Editing a nanobody against a STAS/SEC14 domain-containing protein

The target is a STAS/SEC14 domain-containing protein from uncultured Draconibacterium sp.

Target sequence: MISTRYDSENNIIYLSHNGEVDINDAKKMLRMLKNKYNHLDYVYLLEDSRKSSFTFSISEIPILIKAVKENLYGILEVRHADIVSSPLDTAISFIYGQLVNPIRNYKYRAFSTEEAAIAWLKKGIYFQK

Starting nanobody, numbered sequentially rather than by antibody convention: QVKLEESGGGLVQAGGSLRLSCAASERGLIHAEIAWFRQAPGAEREFVAVISGDGTITYYADSVKGRFTISRDNAKVTVYLQMNNLKREDTAVYFCAVKVLTKDGDGRRRYEYWGQGTQVTVSS

Predicted structure:
């Protein structure tokens, strides 16, 4: 189950997952973000993955990277904080970070606490005006 | 049911090499994605390397890329981690882990199973 909430005061999009997340679920999330938040110049995501399990294989990660590029093209800055039970405990989140961080306008980082994730999101260009 | 057993750890001087093995107890793991993780004293467990079931796709942590090589021998249901040019910061307990894809109707269910760990100590 994927749910979302936008905090317009802080310009933070909250995402949460419960249960298994396969490649199709991840692609649906990216399409939803494009459809709902295409009007934002700065997309700052606080994703809570502590109650979920990613089931897609490492061979499917390139499909996800392509979907990121296609759905988040044209946004000035994406900052994607991911709260995990252990920040480096899963191969998927680490590999994802290695592959998306070279994308010009996309930064990804894993955290163990919501407080740290929010602090990192607030370092974005939107907050430096 | 699933058992993973690491071996090949030990004491080695900086610049040296070790080869770790992760033997799986079940033939059903011949196609499983298997990863190596490590945990230094006082630190959180960190990702090292992962290999796809057919052995054709690998990923490495930045800190080990170019020095470590993950490989597999599916006839023996064993995954290897060749560690070259070892550094003091590579000192850790090394664990192999697997996510098992179990079909549940048309759904997929993953489990994580961990080995007991093997100590690697790199002296200066």
């Amino acid at each position: 189950m994927i749910s979302t909430r936008y905090d317009s005061e802080n310009n933070i999009i909250y995402l949460s997952h419960n249960g298994e997340v396969d490649i199709n679920d991840a692609k649906k999330m990216l399409r939803m973000l494009k459809n709902k938040y295409n009007h934002l110049d700065y997309v700052y995501l606080l994703e809570d993955s502590r109650k979920s399990s990613f089931t897609f294989s490492i061979s499917e990660i390139p499909i996800l990277i392509k979907a990121v590029k296609e759905n988040l093209y044209g946004i000035l800055e994406v900052r994607h904080a991911d709260i995990v039970s252990s920040p480096l405990d899963t191969a998927i989140s680490f590999i994802y970070g290695q592959l998306v961080n070279p994308i010009r306008n996309y930064k990804y980082r894993a955290f163990s606490t919501e407080e740290a994730a929010i602090a990192w999101l607030k370092k974005g260009i939107y907050f430096q005006k | 049911q699933v058992k993973l057993e690491e071996s090949g750890g030990g004491l080695v001087q900086a610049g040296g090499s070790l080869r770790l093995s992760c033997a799986a107890s079940e033939r059903g793991l011949i196609h499983a994605e298997i990863a190596w993780f490590r945990q230094a004293p006082g630190a959180e467990r960190e990702f090292v390397a992962v290999i796809s079931g057919d052995g054709t796709i690998t990923y490495y942590a930045d800190s080990v890329k170019g020095r470590f090589t993950i490989s597999r021998d599916n006839a023996k249901v064993t995954v290897y981690l060749q560690m070259n040019n070892l550094k003091r910061e590579d000192t850790a307990v090394y664990f192999c882990a697997v996510k098992v894809l179990t079909k549940d109707g048309d759904g997929r269910r993953r489990y994580e199973y961990w080995g007991q760990g093997t100590q690697v100590t790199v002296s200066s």

All structures and binding effects here are computed, and none has been tested by experiment.

What does G107R/R108T/R109H do in the binder's CDR3 loop?

Prediction: The variant scores above the starting design and becomes the incumbent. Gly107 and Arg108 had no stable partners. Arg107 now forms a salt bridge with target Asp25 and a hydrogen bond to the target's Glu20 backbone, while Thr108 meets target Thr55. His109, like the arginine before it, only grazes target Glu20. No single edit can take the credit.

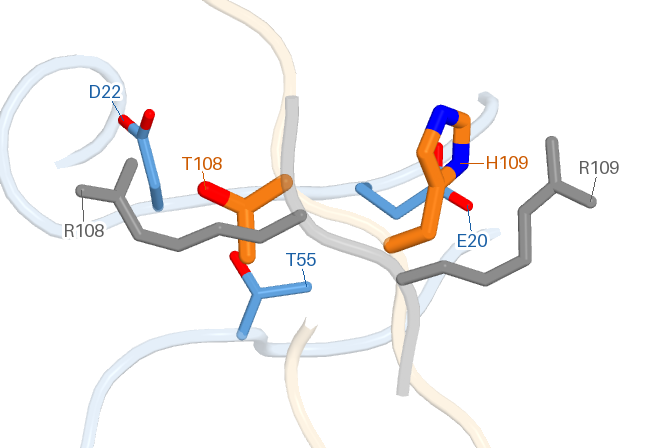
R108T/R109H beside target Glu20, Asp22 and Thr55, with old side chains gray, new ones orange and target residues blue. In every panel, a dashed line is a polar contact in that particular model; the text goes by what most predictions agree on, which may be fewer bonds.

How does I51V/R110F/E112L fare?

Prediction: It scores far below the incumbent. Binder positions 51 and 112 keep similar contacts. Phe110 lies against target Ser53, Thr55 and Leu88, but lacks arginine's salt bridge to target Asp89 and hydrogen bond to the target's Phe54 backbone. That polar loss is a plausible cause, though not isolated.

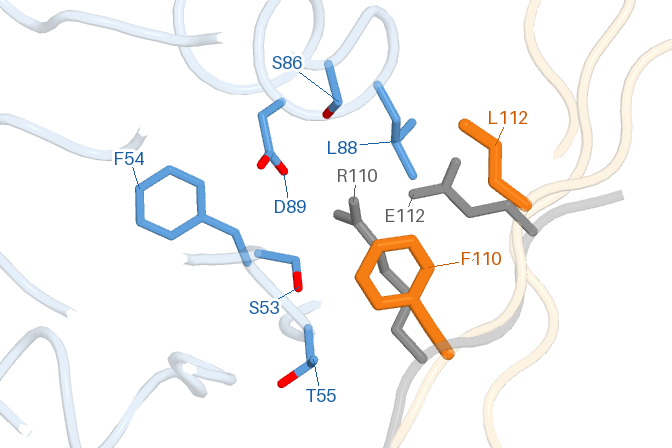
R110F/E112L near target Ser53, Phe54, Thr55, Leu88 and Asp89.

What happens with R107Y?

Prediction: Predicted binding is weaker. Tyr107 makes a backbone hydrogen bond with target Thr55 and touches target Ser57, giving up arginine's links to target Glu20 and Asp25. Other binder contacts also disappear. This acidic patch probably prefers a positive side chain.

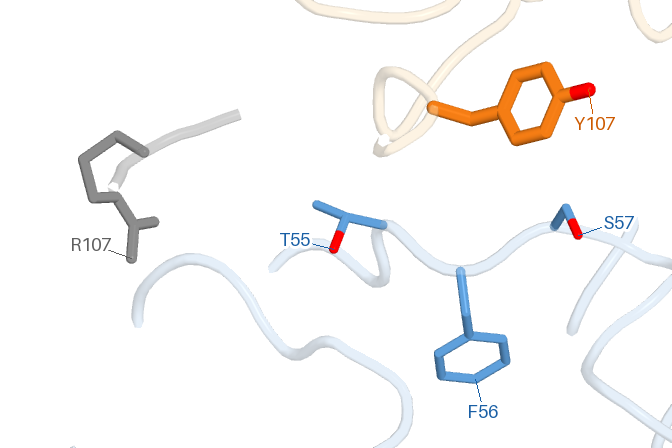
R107Y near target Thr55, Phe56 and Ser57, with the old binder overlaid on the new pose.

Does K99N change anything?

Prediction: The edit is predicted to be harmless, with no gain, so the incumbent stays. Binder Lys99 donated a hydrogen bond to the target's Phe56 backbone, whereas Asn99 finds no lasting partner. Either that bond matters little, or new contacts from binder Leu101 and Arg107 compensate.

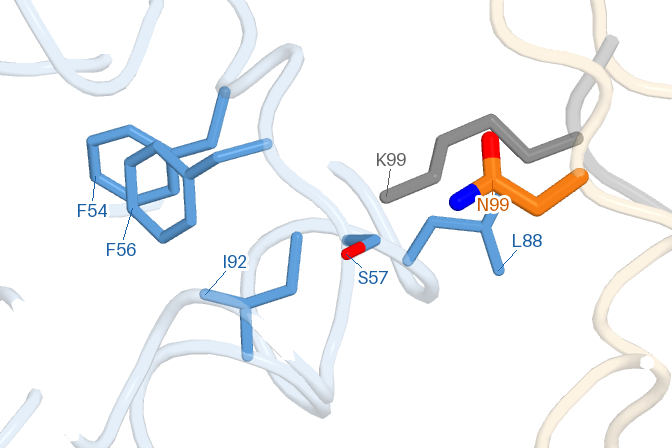
K99N with target Phe54, Phe56, Ser57, Leu88 and Ile92.

What about Y59R, in CDR2?

Prediction: Predicted binding is much weaker. Binder Tyr59 rests against target Ile58, Ile95 and Leu99, and arginine retains only Ile95. A flexible, charged side chain seems a poor substitute for a ring on this hydrophobic patch.

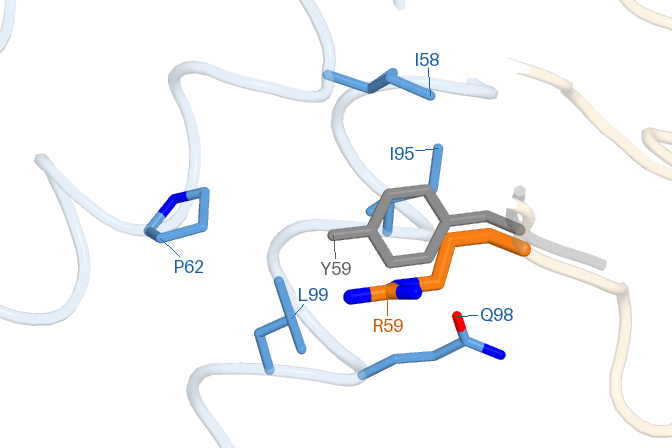
Y59R with target Ile58, Ile95 and Leu99.

How does Y59H/A97S/E112N compare?

Prediction: It scores far below the incumbent. His59 reaches target Ile95 and Leu99 but loses Ile58, while binder positions 97 and 112 meet target Leu88 much as before. Reduced coverage of the hydrophobic patch may be responsible, although the other edits could contribute.

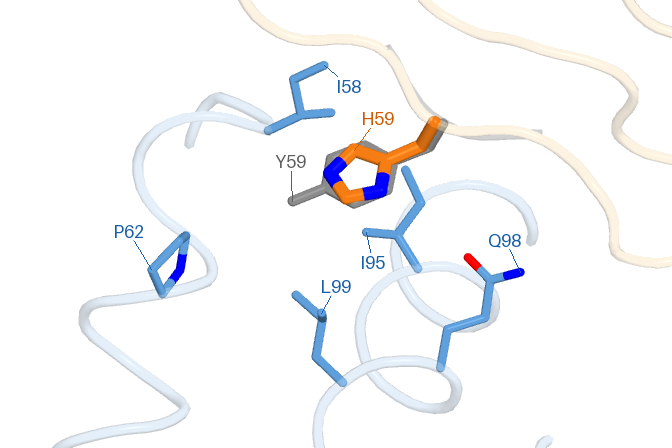
Y59H beside target Ile58, Ile95 and Leu99.

What does A97S do alone?

Prediction: It is predicted to be helpful and is carried forward. At the base of CDR3, both alanine and serine only brush target Leu88, so direct contact does not explain the gain. The effect may be indirect, since binder Leu101 now reaches target Phe56 and binder Arg110 reaches target Leu88. Suspicion for the previous variant shifts toward Y59H or E112N.

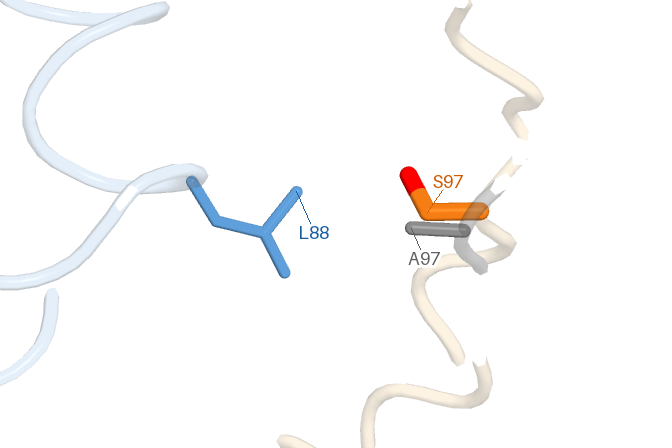
A97S next to target Leu88.

What follows from S52P/Y59V/R110L?

Prediction: The variant scores far below the incumbent. It cannot be placed reliably on the target, so its contacts are unknown. It replaces a serine touching target Ile58, the tyrosine on the hydrophobic patch and the arginine paired with target Asp89, and any of these could matter.

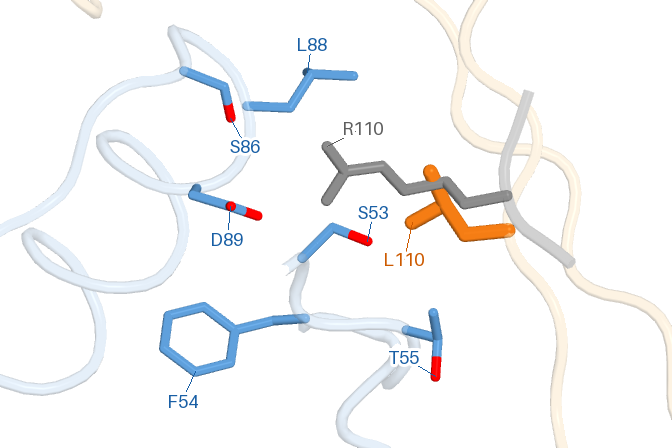
R110L with target Ser53, Phe54, Leu88 and Asp89.

Where does E33Q/Y59F/S97G land?

Prediction: Predicted binding is much weaker, and the modelled arrangement is again too uncertain to interpret. In the incumbent, Glu33 touches target Ile58 and hydrogen-bonds to its backbone. The variant removes that glutamate's charge along with the hydroxyls of binder Tyr59 and Ser97, so phenylalanine alone cannot be blamed.

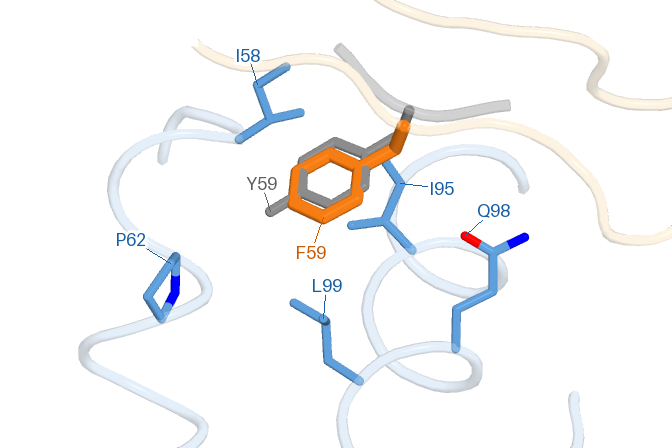
Y59F with target Ile58, Ile95 and Leu99.

What is the effect of E33D, in CDR1?

Prediction: It is predicted to be harmful. The shorter acid keeps glutamate's interactions with target Ile58 and adds a hydrogen bond to target Ser57, while binder Arg110 loses target Leu88. The local contacts do not explain the decline, and an extra hydrogen bond evidently guarantees nothing.

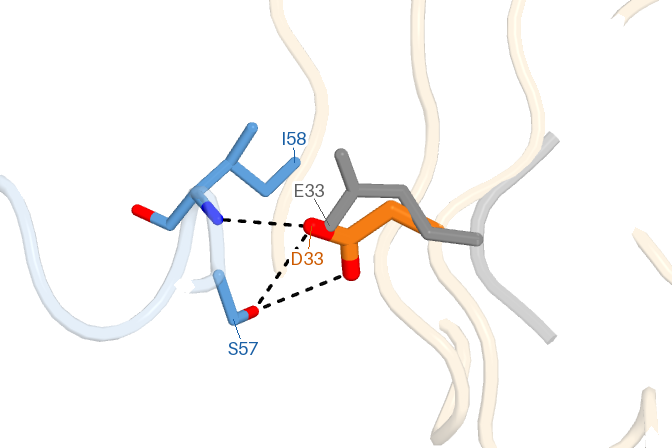
E33D beside target Ser57 and Ile58.

How does K99I/L101Y fare in CDR3?

Prediction: Predicted binding is stronger, making this the incumbent. Ile99 trades lysine's hydrogen bond to the target's Phe56 backbone for nonpolar contact with target Leu88. Tyr101 keeps leucine's contacts with target Thr55 and Phe56 and extends to Ser57. Better surface coverage may outweigh the contacts lost elsewhere, but the gain belongs to the pair.

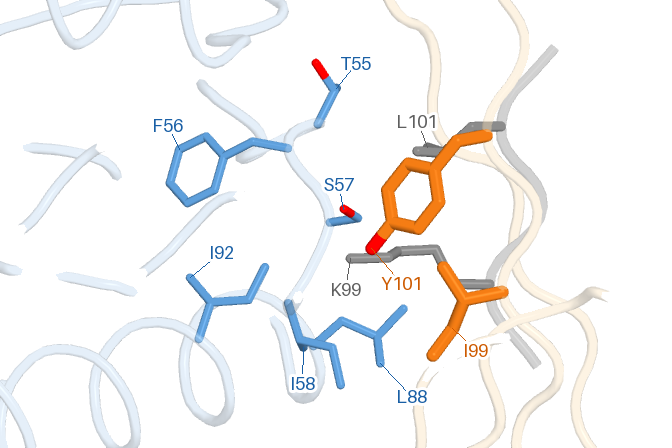
K99I/L101Y with target Thr55, Phe56, Ser57 and Leu88.

What does S52I do in CDR2?

Prediction: It scores below the incumbent. Isoleucine touches target Ile58 as serine did, but binder Ile57 loses its hold on target Ile58 and Ser59. The bulky, branched side chain may crowd its neighbor, at a cost that new hydrogen bonds elsewhere do not repay.

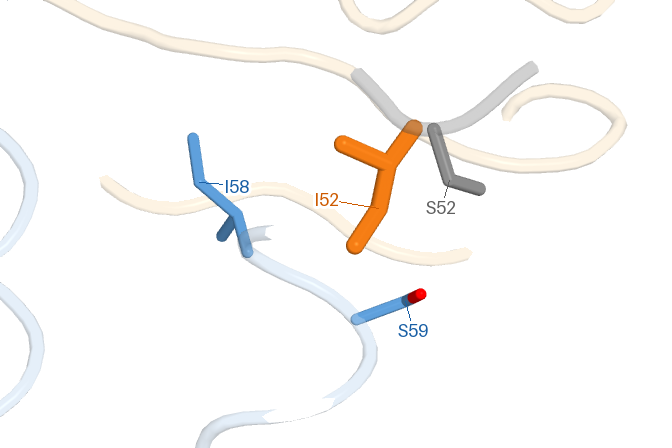
S52I near target Ile58 and Ser59.

What comes of E33D/S52D/I57Y?

Prediction: Predicted binding is about unchanged, and the incumbent stays. Asp33 adds a hydrogen bond to target Ser57, and Asp52 touches target Ser59 as well as Ile58. Tyr57 keeps target Ser59 but exchanges Ile58 for Pro62. The rearranged contacts bring no net benefit.

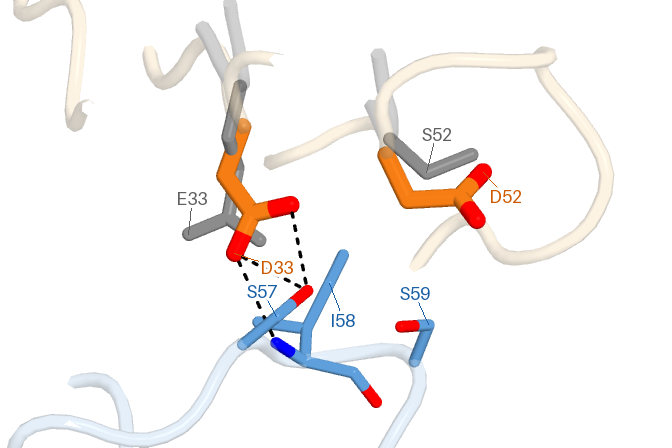
E33D/S52D with target Ser57, Ile58 and Ser59.

How does Y59L/Y101N compare?

Prediction: The pair is predicted to be very harmful, and no trustworthy bound structure emerges. One replaced ring covered target Ile58, Ile95 and Leu99, and the other lay along target Thr55 to Ser57. Smaller side chains may cover these surfaces poorly, though their effects cannot be separated.

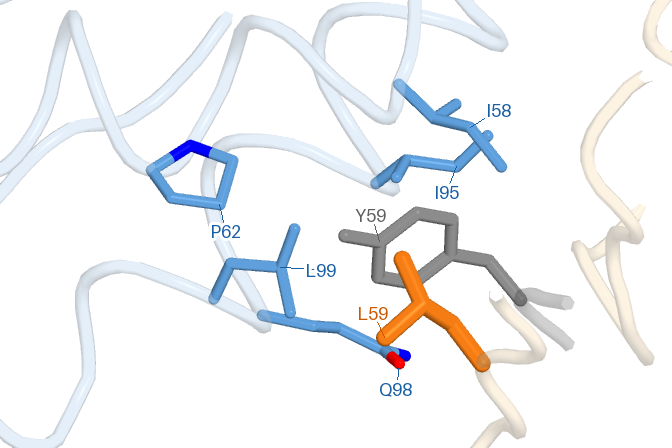
Y59L with target Ile58, Ile95 and Leu99.

What happens with E33D/I57Y?

Prediction: It scores about level with the incumbent and is not adopted. Asp33 preserves glutamate's interactions with target Ile58, and Tyr57 again shifts from target Ile58 to Pro62. The earlier penalty for E33D is not apparent, suggesting that it depends on the surrounding sequence.

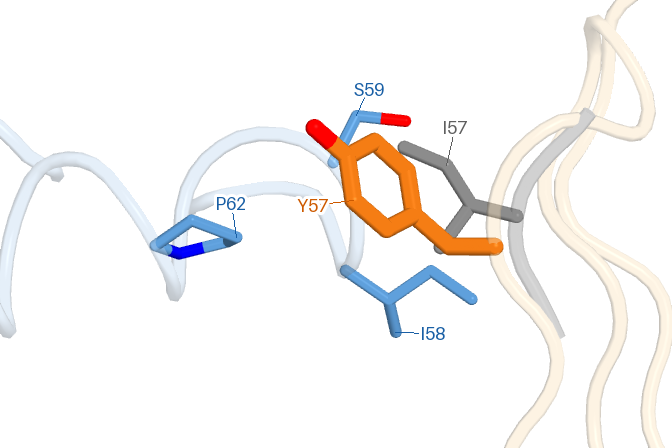
I57Y beside target Ile58, Ser59 and Pro62.

And I57Y by itself?

Prediction: It is predicted to be harmless but no improvement, so the binder keeps Ile57. Isoleucine meets target Ile58 and Ser59, and tyrosine meets Ser59 and Pro62, apparently an even trade of nonpolar contact.

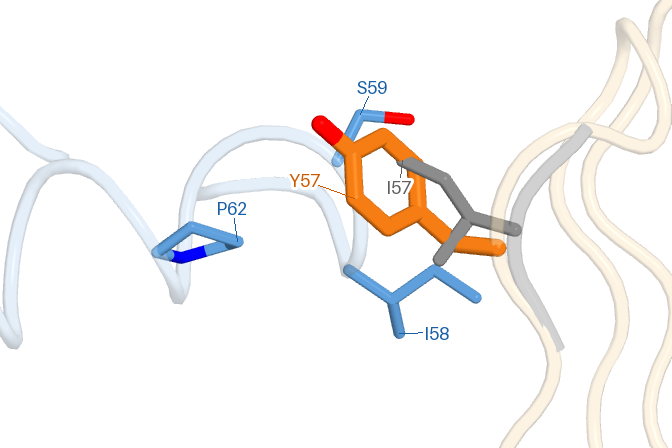
I57Y with target Ile58, Ser59 and Pro62.

The best design overall carries A97S/K99I/L101Y/G107R/R108T/R109H. It scores far above the start, and its interface is modelled with confidence.

Final sequence: QVKLEESGGGLVQAGGSLRLSCAASERGLIHAEIAWFRQAPGAEREFVAVISGDGTITYYADSVKGRFTISRDNAKVTVYLQMNNLKREDTAVYFCSVIVYTKDGDRTHRYEYWGQGTQVTVSS

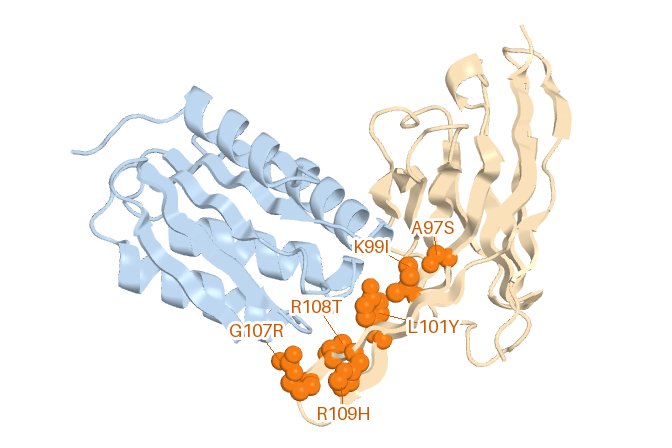
The final complex, with the target pale blue, the binder pale orange and side chains that differ from the start as orange spheres.

Against this target, the predictions favor covering hydrophobic surfaces while pairing nearby acids. Binder Tyr59 spans target Ile58, Ile95 and Leu99. The binder's framework aromatics Phe37, Phe47 and Trp114, never edited, cover target Pro87, Leu88, Ala91 and Ile95. In CDR3, nonpolar Ile99 and aromatic Tyr101 are favored together, with serine at 97. Binder Arg107 supplies positive charge for target Asp22 and Asp25, and binder Arg110 does so for target Asp89, although its value was never isolated. Around target Ile58, the predictions favor binder Glu33 and a small residue at 52, while position 57 accepts isoleucine or tyrosine.

The predictions argue against removing either arginine, putting a bulky branched residue at binder position 52, or replacing binder Tyr59. Every variant lacking that tyrosine scores far below its incumbent, though only Y59R tests the position alone.